# An antibody Fv against a myxococcal SCP2 domain

The binder covers a largely helical surface of an SCP2 sterol-binding domain-containing protein from Myxococcia, rich in methionine and phenylalanine and bordered by lysines. All structures and changes in binding described here come from calculation, not experiment.

Target: MTVDTKKLFNEEIPGALSRRGDEARKIGGKYQLNIAGSGNWTIDLVSNPPTAVEGTSTDAQVTIDVADADFQTMVADPSAGMKLFFAGKLKVKGNQMLAMNLTKLFNLLK

Starting Fv: VH: EVQLVESGAEVKKPGASVKVSCKASGYTPTFALYHWVRQAPGQRLEWMGWINTDGDRTKYSQKFQDRVTITRDTSASTAYMELSSLRSEDTAIYYCARKVLSLFFPSEDDDDSYRTYWGQGTLVTVSS VL: QSALTQPASVSGSPGQSITISCTGTSSDVGNLLYLSWFQQHPGKAPKLMLYDVSKRSSGVSSRFSGSKSGNTASLTISGLQAEDEADYYCSSIGNGFRLVFGGGTKLTVL

Modelled complex:
Amino acid sequence: MTVDTKKLFNEEIPGALSRRGDEARKIGGKYQLNIAGSGNWTIDLVSNPPTAVEGTSTDAQVTIDVADADFQTMVADPSAGMKLFFAGKLKVKGNQMLAMNLTKLFNLLK
Amino acid sequence: EVQLVESGAEVKKPGASVKVSCKASGYTPTFALYHWVRQAPGQRLEWMGWINTDGDRTKYSQKFQDRVTITRDTSASTAYMELSSLRSEDTAIYYCARKVLSLFFPSEDDDDSYRTYWGQGTLVTVSS
Amino acid sequence: QSALTQPASVSGSPGQSITISCTGTSSDVGNLLYLSWFQQHPGKAPKLMLYDVSKRSSGVSSRFSGSKSGNTASLTISGLQAEDEADYYCSSIGNGFRLVFGGGTKLTVL
């Protein structure tokens, strides 16, 4: 199964943040996700309301770089993210422990 | 439910080595870390290291890195911890623990994504 | 120094509520979203009581609850009972995905 990365970040995540904003703010953190071949998004789970917007931010606490093809494999296989990280294909700059919080963000989509 | 069963108690002399096993069952195949943790009498829990599910990556506590070797036999679903050059202060209960790790997308079983399962503990006594 | 700090002891009478705190260092353990609480009776393995700050393990009484404010997590035990007398440890994931433990809190029930 594949996911439309632009739809996920432009529609689905903002929709989840609107419906479940209090839960999202409990996750916290400000994230920069750079998905090569698709786009760049800033996710702010600190502000009220929380936001997900296309663009690049200089004040993110953690920056994640990954190719869209690799991002697609993570949608289908929960173990792929950690494997890609150890292989250097998913790069994390900044606070690595905050990067693990993204699992909780994507869980809000359920 | 996930179960971790460790090998039986051991008595060793100073200078010897010990190898404790931890057989896992009842889990869904996914990326997980198998940790070894010990607790000496009256002391806090102390992390020693981990090995991943595939057995090809390890990380060791700086305190133990010169004496500990952690391995895993994937076909037997069994992790091992070997501690060499034993001293009396190595007398402790040694626990294995399994923790699933996910990045970005959660596992199918949300309750298992962050839960840590523990073995029953293995008493290792080092006496002269 | 430990990345997770707990009080050495707390005490309470049967029927009372008590709270055990666990304070983390953000650079090592992030914002404690993966914070767990373990109960340990003498001579026994640690038993997982709570994970993800506030989620109870199967079979754990609703008398045990968890919360977090900033970098401090709290375990609250209401309706204190004699069998609650034990050591309580907080734990989280730290840098390198290691398990980090607090020093433990001895709970005495009078």

Numbering is sequential along each chain. Binder residues carry VH or VL; unprefixed residues belong to the target.

## VH F104→H / VL D28→Y

These edits, in CDR-H3 and CDR-L1, are predicted to diminish binding greatly. VH F104 nestles among L33, I64, F71, M74, L90, L102 and F106. Histidine keeps the backbone hydrogen bond to T103 but packs only against P78, while either residue at VL 28 merely grazes M97. A polar ring probably suits this hydrophobic pocket poorly, although the edits are not separated and VL N31 also loses hydrogen bonds.

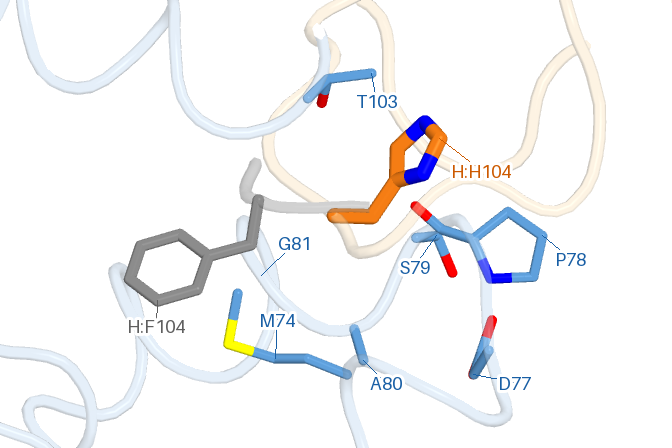
VH F104→H near M74, P78 and T103, with the old side chain gray, the new one orange and target residues blue. Dashes in these pictures mark polar contacts in a single prediction; a bond that most other predictions lack is treated as absent in the text.

## VH T30→L

The predicted effect of this CDR-H1 edit is negative. Threonine skims S79, and leucine only skims D77 and S79. VH D54 gains a salt bridge to K83, but VL N31 loses hydrogen bonds to I27 and N101, a distant change with no evident cause.

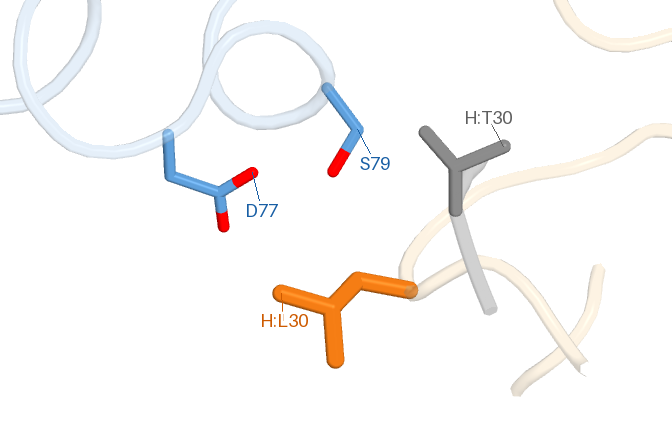
VH T30→L beside D77 and S79.

## VL N95→L

This CDR-L3 edit is predicted to boost binding and is carried forward. Asparagine hardly reaches M97, whereas leucine packs against it, though the hydrogen bond from VL N31 to N101 disappears. A longer aliphatic chain may suit methionine better than a short amide does.

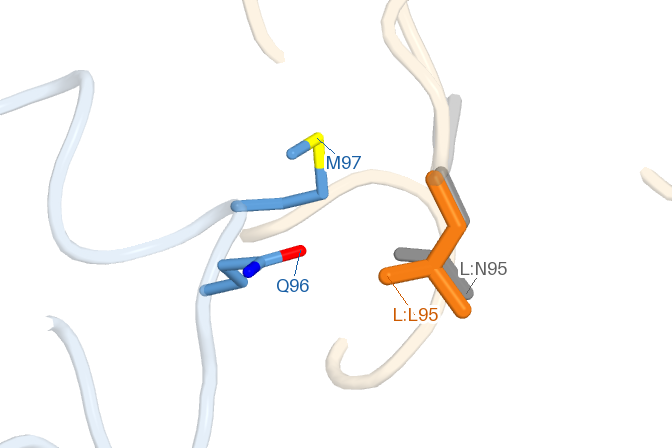
VL N95→L beside Q96 and M97.

## VL G94→F

The calculation disfavors phenylalanine at this CDR-L3 position. Like glycine, it only brushes M97, while VH F31 loses S79 and VH L103 loses L90. The bulk may shift the binder without adding useful packing.

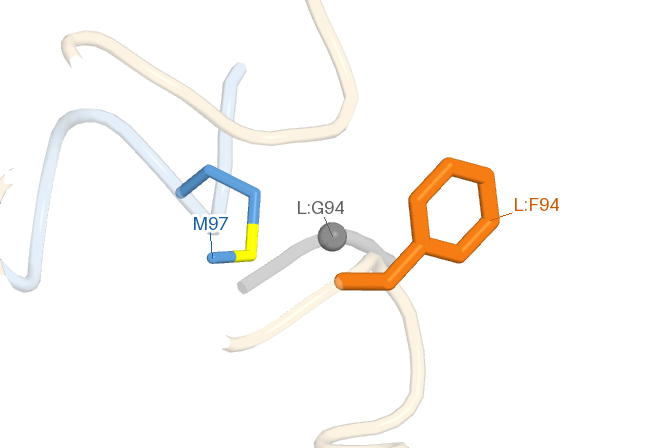
VL G94→F near M97.

## VL F97→L

Leucine here in CDR-L3 is predicted to be deleterious. The phenylalanine spans M82, F85, F86, M97 and M100; leucine retains only F86 and M100. This broad nonpolar patch appears to need the larger ring.

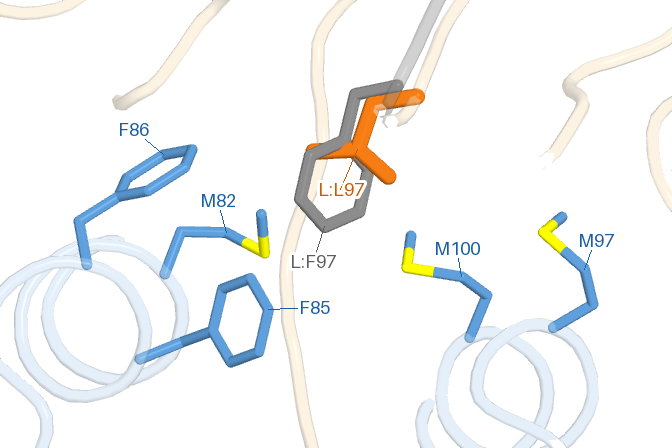
VL F97→L among M82, F85, F86, M97 and M100.

## VH F105→M

This CDR-H3 edit is predicted to be neutral and is not kept. Methionine holds on to V75 and F106, exchanging F71 and M74 for P78. A flexible hydrophobic chain seems an adequate substitute for the ring.

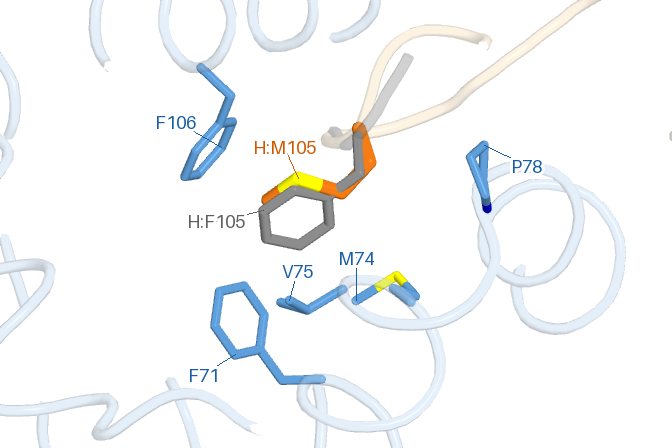
VH F105→M among F71, M74, V75, P78 and F106.

## VH T53→R

The predicted effect of arginine at this CDR-H2 position is strongly negative. Neither side chain makes lasting contact with the target, though VH F31 loses its packing on F86. The contacts do not explain so large a penalty; the long, charged chain may disturb the loops.

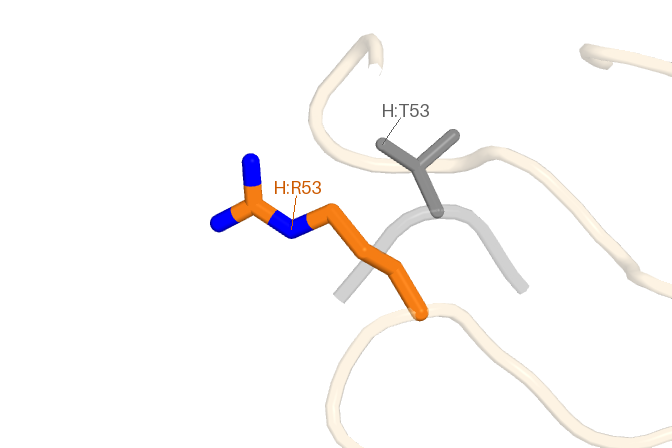
VH T53→R, with no target residue close enough to be drawn.

## VL L95→K

Lysine at this CDR-L3 position is predicted to be neutral, so leucine stays. Packing on M97 fades to a light touch, while VL N31 regains its hydrogen bond to N101 and VH Y114 packs on K104. These gains may compensate, and close contact with M97 seems dispensable here.

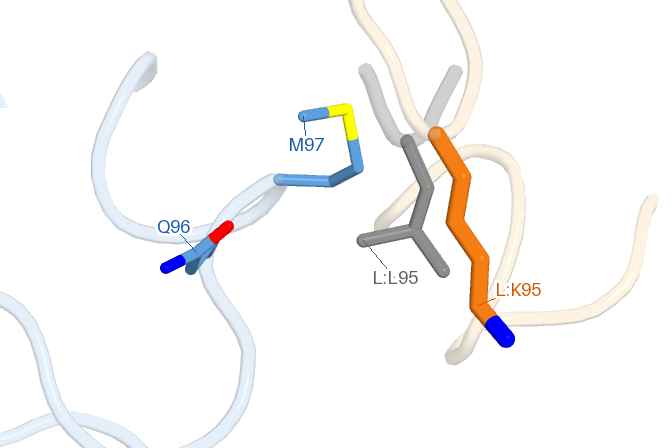
VL L95→K beside Q96 and M97.

## VL V29→F

This CDR-L1 edit is favored by the calculation and joins VL L95 in the best design so far. Both side chains scarcely meet M97, but VH L101 now packs on M100. The benefit may be indirect, through the seating of the loops.

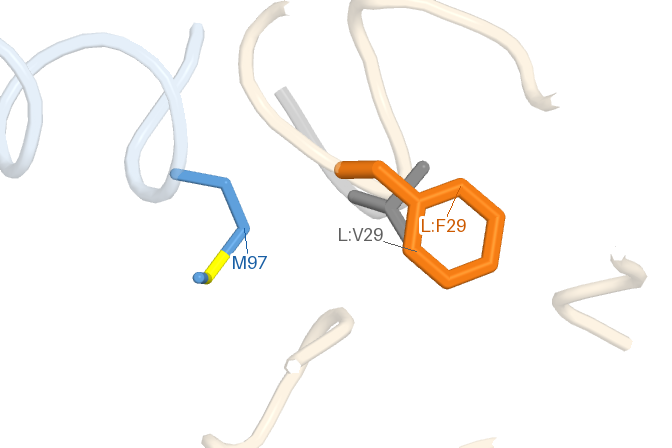
VL V29→F near M97.

## VH R57→K / VL G30→R

Together, these CDR-H2 and CDR-L1 edits are predicted to diminish binding. VH R57 packs on F86 and hydrogen-bonds to its backbone, whereas lysine only grazes it. The backbone hydrogen bond from VL G30 to N101 vanishes, as do those from VL S26 to N95. This step alone cannot assign the cost to either edit.

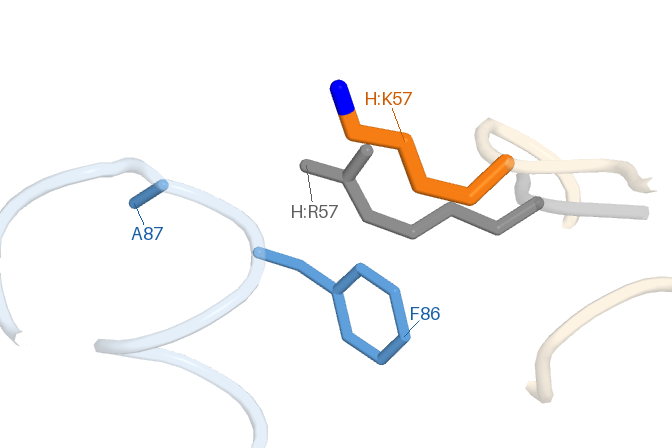
VH R57→K beside F86 and A87.

## VH F31→V / VL L33→F

This pair, in CDR-H1 and CDR-L1, is strongly disfavored by the calculation. At VH 31, valine keeps M82 and gains K83 but gives up S79 and F86. At VL 33, phenylalanine trades M100 for K26 and I27, and VL F97 loses F86 and M97. Thinner coverage of the hydrophobic surface is a plausible cause, with neither edit isolated.

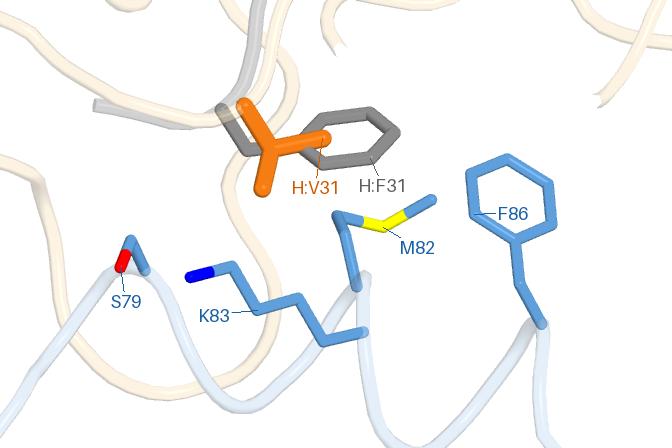
VH F31→V near S79, M82, K83 and F86.

## VH R57→K

On its own, this CDR-H2 edit is predicted to be neutral and is not adopted. Lysine again loses arginine's hydrogen bond and packing at F86, so these seem to matter little. The earlier pair's penalty therefore probably comes from VL G30→R, perhaps because glycine lets that loop approach N101.

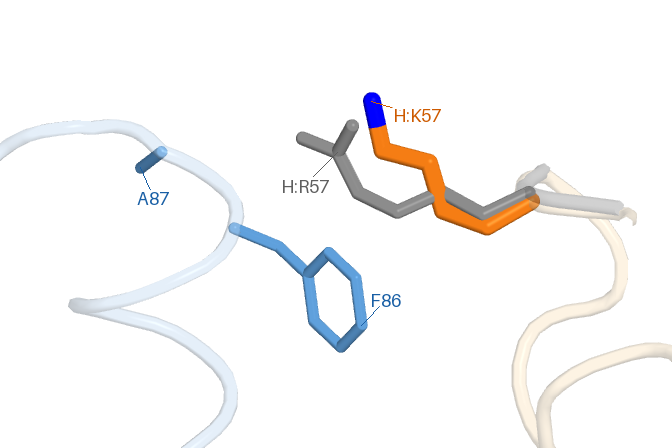
VH R57→K alongside F86 and A87.

## VL G96→T

Predicted binding is essentially unchanged by this CDR-L3 edit, and glycine stays. Neither residue engages the target consistently, which may explain why a small polar side chain is tolerated.

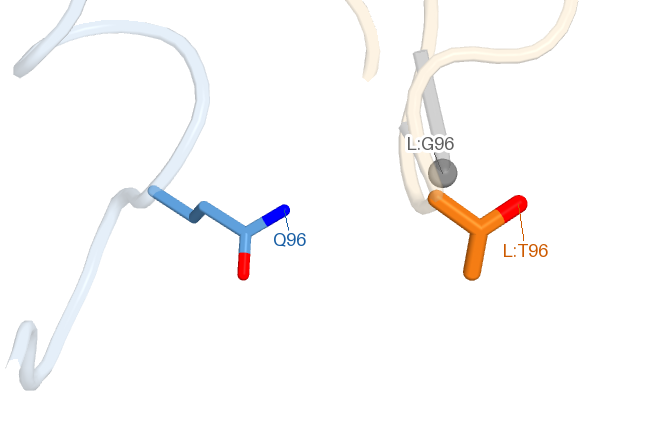
VL G96→T near Q96.

## VL D28→E / VL F97→L

The predicted effect of these CDR-L1 and CDR-L3 edits is negative. Glutamate, like aspartate, only skims M97, while leucine keeps just F86 from the ring's broad patch. Since VL F97→L is also disfavored alone, it is the likelier cause.

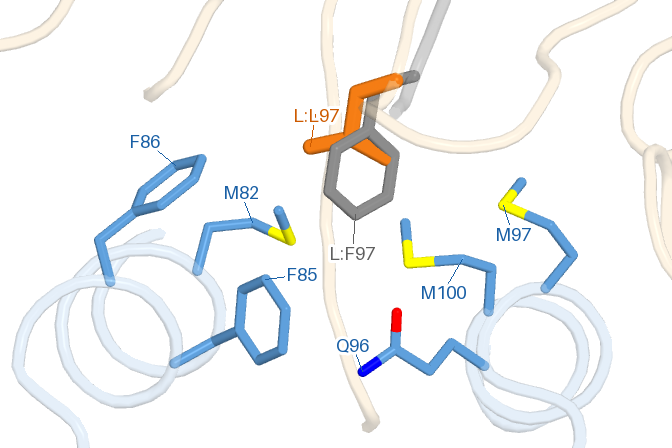
VL F97→L facing M82, F85, F86, M97 and M100.

## VH T30→L / VH G55→V

These edits, in CDR-H1 and CDR-H2, are predicted to be beneficial, and both are carried forward. Leucine now packs on P78, and valine meets K83 and F86 where glycine had no steady contact. VH F31 adds a backbone hydrogen bond to S79 and, with VH D54, packs on K83.

Nonpolar contact with the proline, the lysine's stem and the aromatic ring plausibly extends the interface. VH T30→L alone is disfavored in the starting design, so valine, the pairing or the intervening edits may make the difference.

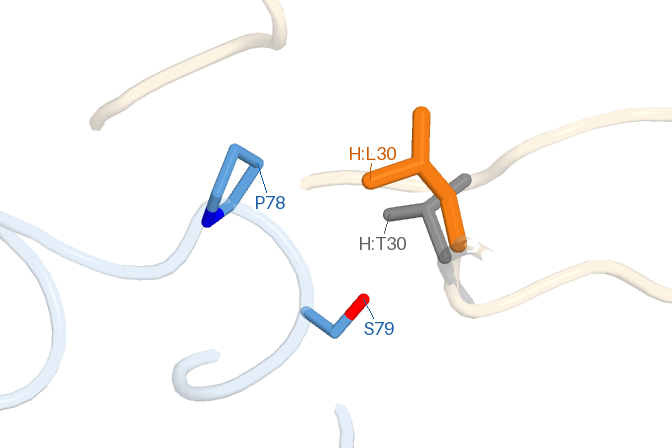
VH T30→L beside P78 and S79.

## VH P106→M

The calculation finds this CDR-H3 edit neutral, and proline stays. Both residues pack against T103 and N107, suggesting that proline's rigidity is not essential.

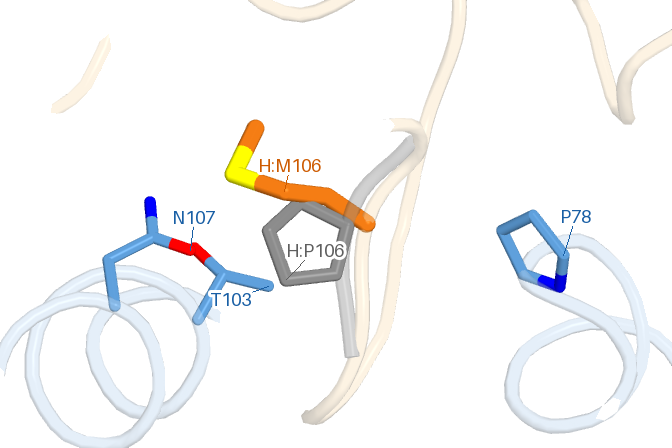
VH P106→M near P78, T103 and N107.

## What the target wants

The best design overall combines VH T30→L / VH G55→V / VL V29→F / VL N95→L. It is predicted to bind far better than the start, with a confidently modelled interface.

Final Fv: VH: EVQLVESGAEVKKPGASVKVSCKASGYTPLFALYHWVRQAPGQRLEWMGWINTDVDRTKYSQKFQDRVTITRDTSASTAYMELSSLRSEDTAIYYCARKVLSLFFPSEDDDDSYRTYWGQGTLVTVSS VL: QSALTQPASVSGSPGQSITISCTGTSSDFGNLLYLSWFQQHPGKAPKLMLYDVSKRSSGVSSRFSGSKSGNTASLTISGLQAEDEADYYCSSIGLGFRLVFGGGTKLTVL

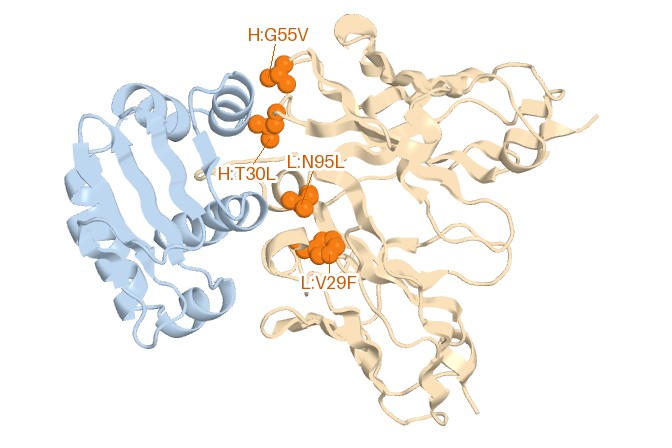
The final complex, with the target pale blue, the binder pale orange and side chains that differ from the start as orange spheres.

The predictions favor broad hydrophobic coverage of the target's helices. Phenylalanine at VH 104 fills the pocket around F71, M74 and F106, while those at VL 97 and VH 31 cover M82 and F86. The case for the ring is clearest at VL 97, since the other two change only in pairs. VH 105 accepts phenylalanine or methionine.

At the margins, the calculation prefers leucine or lysine to asparagine at VL 95, phenylalanine to valine at VL 29, and VH L30 together with VH V55. It tolerates the alternatives tried at VH 57, VH 106 and VL 96. It argues against shrinking the central aromatics or making them polar, and against bulky replacements at VH T53, VL G94 and probably VL G30.